Nanobody edits against a Tenacibaculum lipocalin-like protein

The target was a lipocalin-like domain-containing protein from Tenacibaculum, possibly a single domain of it. The site lay mostly on its strands and combined hydrophobic side chains with acidic ones.

Target sequence: MKNLLILCIAIITLGTSCSSNDEKNLDPLIGNWYKFSENKKEVNDCEKKTTLNFKENGDYSISLYEALTNGDCISDGMDTGKWANKGNNNYGIILAGDNFEVIQKITFGENSSSFTFTEKEEDGTTYTTTYKRK

Starting nanobody (VHH): QVQLQESGGGLVQPGGSLRLSCAASGSISRIQAMGWYRQVPGKERELVATIGSSGRTNFADSARGRFTISRGNAKNTVYLQMNNLKPEDTAVYYCWSLYVSGFYSKTWGQGTQVTVSS

The two are predicted to dock like this:
């Protein structure tokens, strides 16, 4: 269960005491995101309540929502875990209570206003999920 | 959500075989992997074998060559064939599934006891 892992090592030598601007160094994944589409089809208003939060400290959380057949929109719970940038648009995800890491490639939209991840099945079928910044 | 139900555990003599089964129900279309972990009391769960939606398998060193993992149809069933069982294989075996529900989630079965003893 391993995605392609690409290790990129950059060594930056400190030549001055100047600090970098934290905004310039923030990972584009940091922030609040709402679920927007699956397989390029916009999800309903209930499912758009599903939100991801990625924190600078490496924590994430998700609040899940599901629309029932009778039209009700219910909370389907909350999950937490850890995340880390692994380079080359690959991210490590560790679910709470586990030391197993999933490596997932994430593609950012223009100005990091969205991100997309794709799941690939044995028969070549794909599932694509897009989140938009909240 | 995905729910998992295991079967096939039991008592077997060293050198024997067992076949564990796990059936998934619920939101099974987004399952990314299924597999088996095991736990000896007082220790952390450890990987035994996994099979991904792409068909790719992975085995712990202790299982490689003795155990086989396979899927039934449509991602909803996984089997663990355990051959040449040894006393150190004694553990509770948990079916495990990685799936997407908004984002990545995992779930466990209730566990099935495997005891290898003469």
């Amino acid at each position: 269960m391993k995605n392609l892992l690409i290790l990129c090592i950059a060594i930056i030598t400190l030549g001055t005491s100047c600090s970098s601007n934290d905004e310039k160094n923030l990972d584009p994944l940091i922030g609040n995101w709402y679920k927007f589409s699956e397989n390029k089809k916009e999800v309903n208003d209930c499912e758009k309540k599903t939100t991801l939060n990625f924190k600078e400290n490496g924590d994430y959380s998700i609040s899940l929502y599901e629309a029932l057949t009778n039209g009700d929109c219910i909370s389907d719970g909350m999950d937490t875990g850890k995340w880390a940038n692994k380079g080359n648009n690959n991210y490590g995800i560790i679910l709470a209570g586990d030391n197993f890491e999933v490596i997932q490639k994430i593609t950012f939209g223009e100005n990091s206003s969205s991100f997309t991840f794709t799941e690939k099945e044995e028969d070549g079928t794909t599932y694509t999920t897009t989140y938009k910044r909240k | 959500q995905v729910q998992l139900q295991e079967s096939g555990g039991g008592l077997v003599q060293p050198g024997g075989s067992l076949r564990l089964s796990c059936a998934a129900s619920g939101s099974i279309s987004r399952i990314q992997a299924m597999g088996w972990y095991r736990q000896v009391p007082g220790k952390e769960r450890e990987l035994v074998a996994t099979i991904g939606s792409s068909g790719r398998t992975n085995f712990a060193d202790s299982a490689r060559g003795r155990f086989t993992i396979s899927r039934g149809n449509a991602k909803n069933t996984v089997y663990l064939q355990m051959n040449n069982l040894k006393p150190e294989d004694t553990a509770v075996y948990y079916c495990w599934s990685l799936y997407v529900s908004g984002f990545y989630s995992k779930t466990w079965g209730q566990g099935t006891q495997v005891t290898v003893s003469s």

All structures and binding outcomes here were computed, with no measurements behind them. Numbering is sequential along each chain, not by an antibody scheme, and residues belong to the binder unless marked as the target's.

1. K106V replaced a CDR3 lysine that lay against target L95 and formed a salt bridge with target D98. With this edit built in, the target was predicted to find the binder a tighter partner, and the mutant became the current lead. Valine gave up the salt bridge but stayed against target L95, where L98 joined it. A compact nonpolar side chain may have suited this patch better than a long charged one.

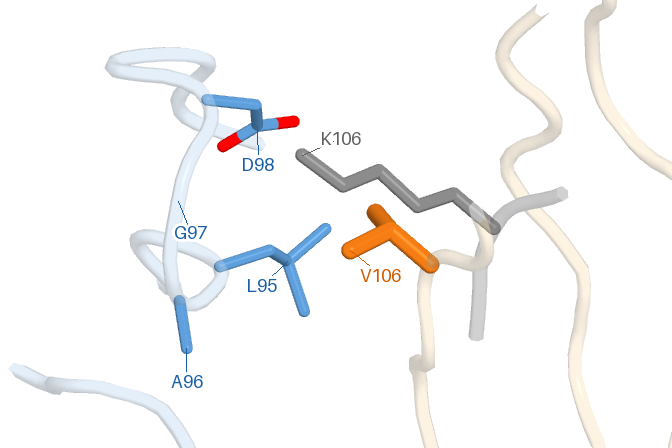
K106V beside target L95 and D98, with the old side chain gray, the new one orange and target residues blue. Dashes in these pictures mark polar contacts in a single prediction; the discussion ignores those that don't recur across predictions.

2. S101H and Y104W changed CDR3, where S101 grazed target I62 and L64, and Y104 met target Y60, I93, L95, V102 and Q104. The predicted effect was a probable improvement, and both edits were carried forward. Histidine rested on target L64 and hydrogen-bonded to target D76, while tryptophan kept the contacts with target I93, V102 and Q104. Fuller coverage of the strands plausibly helped, though neither edit was tested alone.

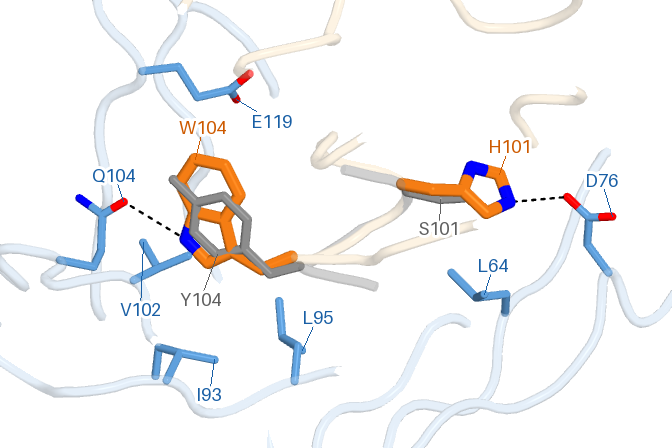
S101H and Y104W with target L64, D76, I93, V102 and Q104.

3. W96Y altered a CDR3 tryptophan that leaned on target F100. The mutant's computed affinity probably stayed level with the current lead's, and it was not adopted. Tyrosine still met target F100, which gained Y37 and V106 as neighbours and lost L98. Either aromatic ring seemed adequate here.

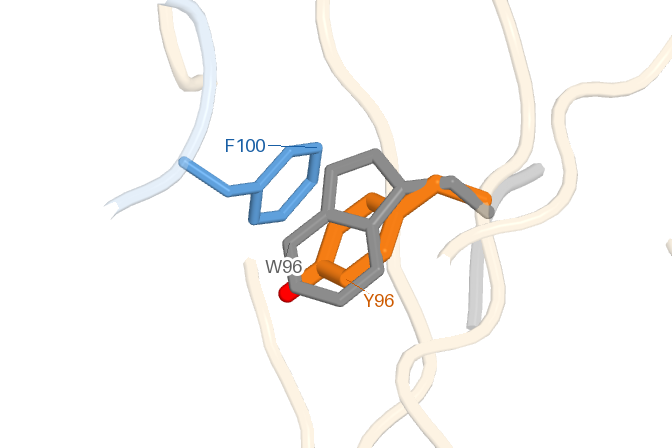
W96Y beside target F100.

4. S53R in CDR2 came with G102L in CDR3. S53 had hydrogen-bonded to the backbone of target K120 and E122, and the G102 backbone to target Y131. The target was expected to find this mutant a far looser partner, and it was dropped. No reliable bound arrangement emerged, so contacts could not explain the loss. Leucine may have lacked room where glycine fitted, but the arginine could also have contributed.

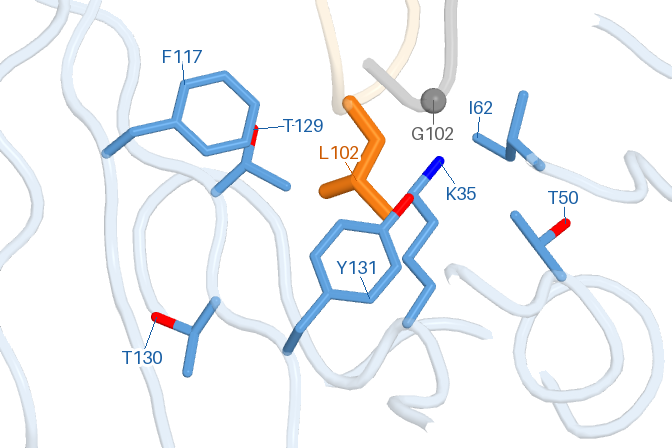
G102L laid onto the earlier design's pose, among target T50, I62, F117 and Y131.

5. Q32K, S54G and W96Y spanned the three CDRs. Q32 had touched target E119 and hydrogen-bonded to target E121, S54 had brushed target E122, and W96 had rested on target F100. The prediction was a probable improvement, and this mutant became the current lead. K32 formed salt bridges with target E119 and E121, the G54 backbone hydrogen-bonded to target E122, and Y96 stayed on target F100. Since W96Y alone had changed little, the gain likely involved the added charge facing this acidic stretch, glycine's flexibility, or both.

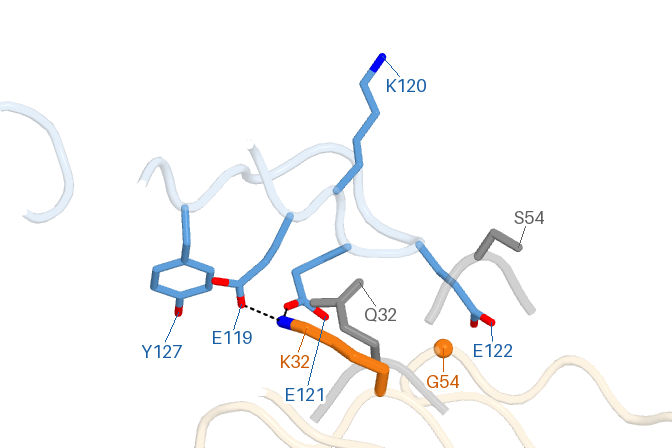
Q32K and S54G with target E119, E121 and E122.

6. S53I removed a CDR2 serine that now hydrogen-bonded to target E121. Modelled affinity probably remained level with that of the current lead, which was retained. Isoleucine lay against target E122, framework R71 paired with that same glutamate, and K32 reached the backbone of target K120. These contacts may have offset the lost hydrogen bond.

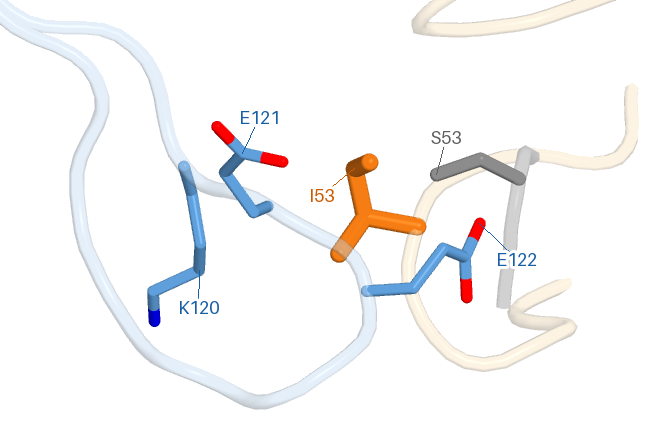
S53I beside target K120, E121 and E122.

7. S53L replaced the same serine, the partner of target E121. The target was predicted to find the binder an essentially unchanged partner, so serine stayed. Leucine contacted target K120 and E122, and framework R71 and K75 formed salt bridges with the latter. As with isoleucine, the serine's hydrogen bond appeared exchangeable for other contacts.

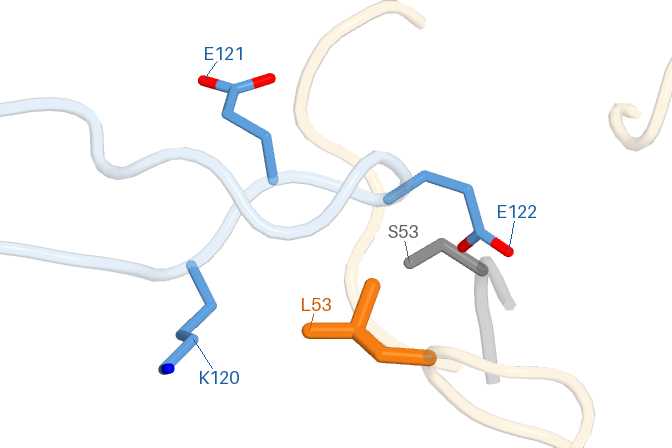
S53L with target K120, E121 and E122.

8. G52K put lysine in place of a CDR2 glycine that only skimmed target E122. The computed result was a probable wash, and the edit was not kept. Lysine also made only glancing contact there and formed no salt bridge. A positive charge merely near an acid apparently added little.

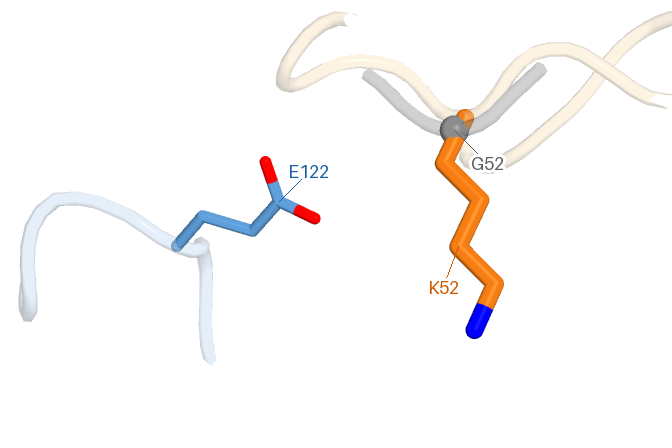
G52K near target E122.

9. R30K changed the CDR1 arginine that formed salt bridges with target E38 and E119. Predicted affinity probably sank below the current lead's, so arginine stayed. Lysine lost those pairings and instead lay along target Y127, hydrogen-bonding to it. Charge alone seemed insufficient, perhaps because spanning these glutamates took arginine's longer reach and broad guanidinium group.

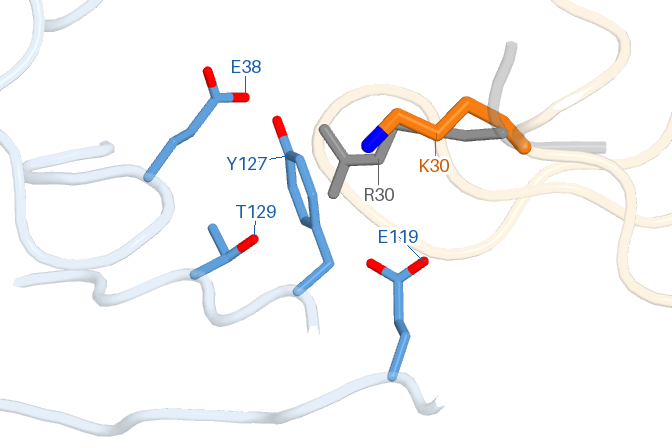
R30K with target E38, E119 and Y127.

10. R56S and Y96Q replaced a CDR2 arginine at the fringe of target E122 and the CDR3 tyrosine on target F100. With these edits, the target was expected to find the binder a looser partner, and neither was kept. The binder shifted, S56 had no lasting contact, and Q96 hydrogen-bonded to target D98. Both position 96 and Y37 left target F100. Loss of that aromatic cluster was a plausible cause, although R56S could not be excluded.

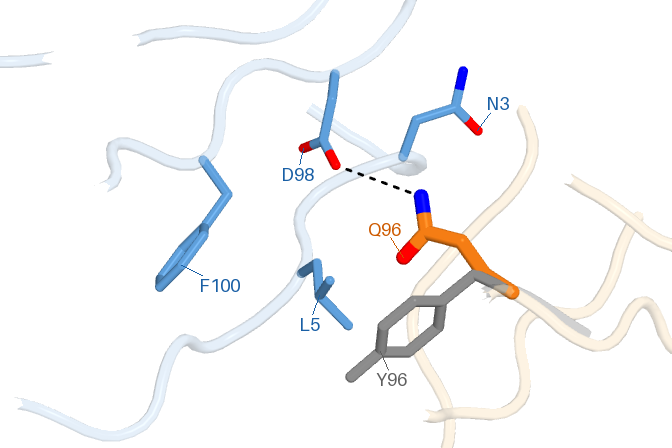
Y96Q with target D98 and F100.

11. R30V substituted a short nonpolar residue for the arginine paired with target E38 and E119. The modelled effect was a probable impairment, and the current lead stood. Valine settled against target E121 and Y127, while K32 lost its salt bridge to target E121. A new hydrogen bond from S29 to target E38 apparently could not make up for the arginine's missing charge pairs.

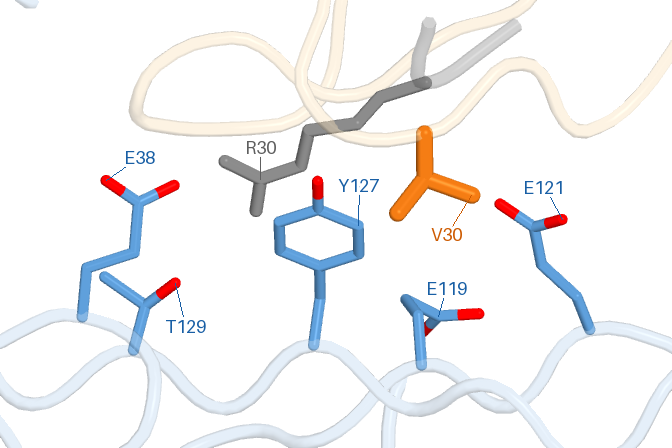
R30V among target E38, E119, E121 and Y127.

12. S53P and G55S in CDR2 accompanied G102R in CDR3. The old residues had hydrogen-bonded to target E121, E122 and Y131 respectively, the glycines through their backbones. Computed affinity probably fell far below the current lead's, and the mutant was discarded. In a shifted pose, R102 kept its backbone bond and pressed against target T50 and L64, but P53 and S55 made no steady contact and G54 lost its bond to target E122. Arginine's bulk may have displaced the binder, or proline may have distorted CDR2.

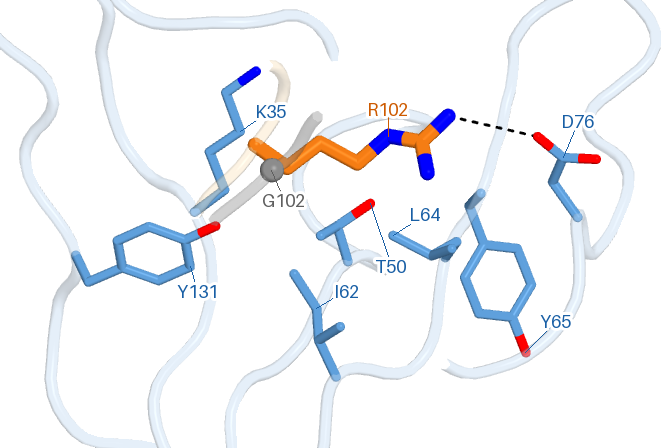
G102R with target T50, L64 and Y131.

13. R30Y and F103Y changed the arginine that bridged target E38 and E119 and a CDR3 phenylalanine nestled among target L52, F54, Y60, I93 and F117. The target was predicted to find this mutant a far looser partner, and it was set aside. The binder moved, leaving Y103 on target I62 and L64, Y30 scarcely reaching target E121, and K32 without its salt bridges. The hydrophobic pocket may have disfavored a hydroxyl, but replacing R30 had already been costly by itself.

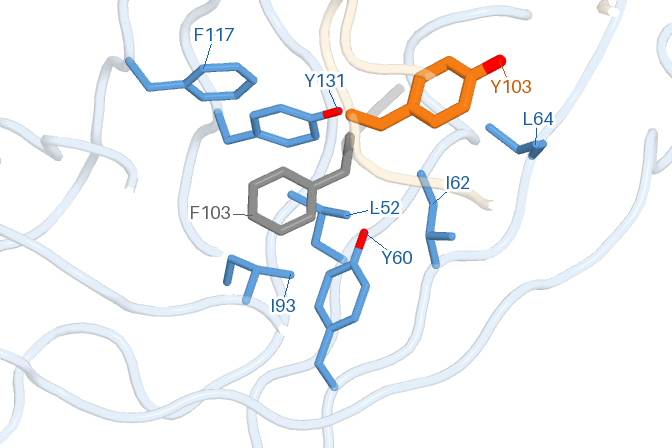
F103Y with target L52, Y60, I62, L64, I93 and F117.

14. G55S, on its own, replaced the CDR2 glycine whose backbone bonded to target E122. The prediction was a probable wash, leaving the current lead in place. Serine only brushed target E122, but R71 and K75 formed salt bridges with that glutamate, perhaps compensating. This suggested that mutant 12 had suffered mainly from S53P, G102R or the combination of edits.

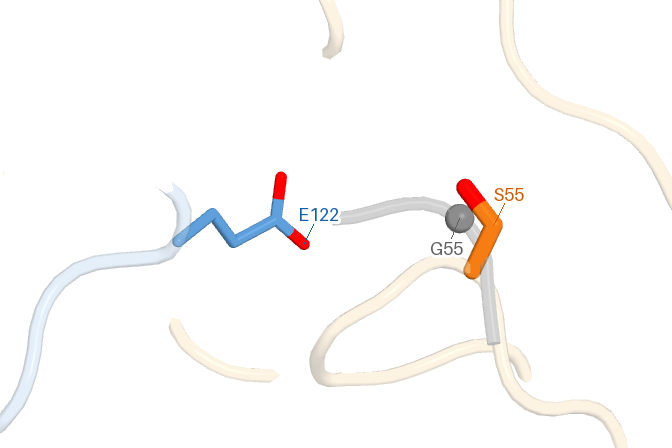
G55S beside target E122.

15. Y96D and S105T altered CDR3, where Y96 rested on target F100 and S105 hydrogen-bonded to target D79. Modelled affinity probably dropped below the current lead's, and both edits were left behind. D96 sat close to the like charge of target D98, T105 lost the hydrogen bond, and K32 lost its salt bridges. Repulsion and the missing ring offered a likely explanation, though threonine's share remained unknown.

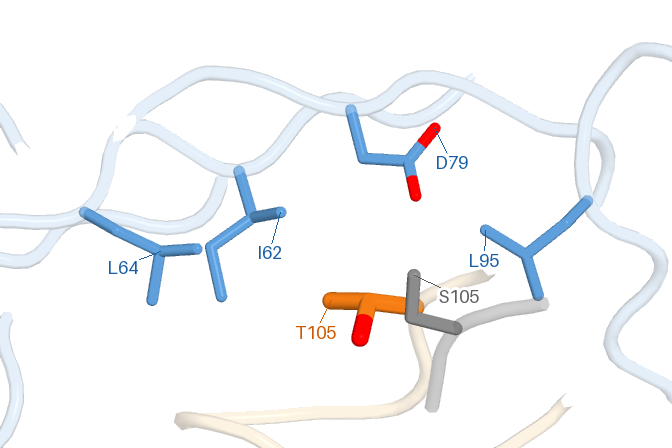
S105T with target I62, L64, D79 and L95.

16. L98I and F103N changed the CDR3 leucine touching target V102 and the phenylalanine in the hydrophobic pocket. The target was expected to find this binder a far looser partner, and the edits were not kept. The pose changed, with I98 on target L95 and F100, and N103 out of the pocket beside target I62 and L64. Small, polar asparagine was probably a poor substitute for the ring, although its effect was not separated from that of L98I.

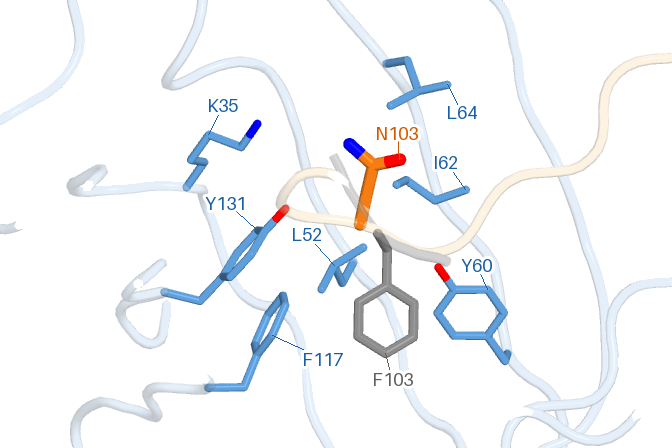
F103N with target L52, Y60, I62, L64 and F117.

The best design overall was mutant 5, carrying Q32K, S54G, W96Y, S101H, Y104W and K106V. It was predicted to bind far better than the starting nanobody, and its interface was modelled with confidence.

Final sequence: QVQLQESGGGLVQPGGSLRLSCAASGSISRIKAMGWYRQVPGKERELVATIGSGGRTNFADSARGRFTISRGNAKNTVYLQMNNLKPEDTAVYYCYSLYVHGFWSVTWGQGTQVTVSS

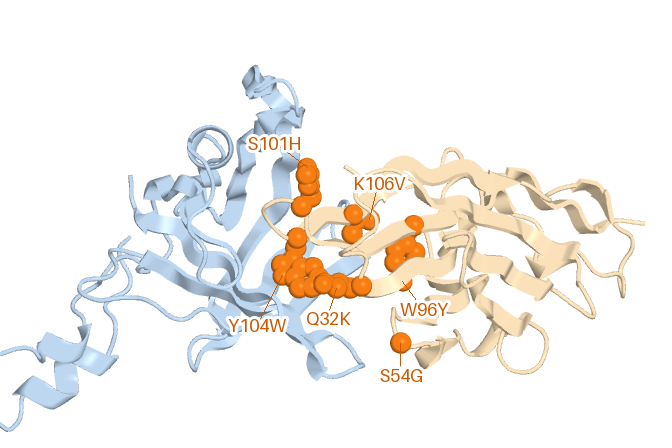
The final complex, with the target pale blue, the binder pale orange and side chains that differ from the start as orange spheres.

The predictions favored a largely hydrophobic CDR3, with F103 in the pocket of target L52, F54, Y60, I93 and F117, an aromatic residue at 96 against target F100, and valine at 106 beside target L95. H101 and W104 were favored as a pair, combining ring contacts with hydrogen bonds to target D76 and Q104. In CDR1 they favored positive side chains that reached the target's acids: specifically arginine at 30 for target E38 and E119, and probably lysine at 32 for target E119 and E121. CDR2 tolerated single edits at 52, 53 and 55 without benefit. The predictions argued against replacing R30 and, on evidence from combined edits only, against bulk at 102, added polarity at 103, and a nonaromatic polar or acidic residue at 96.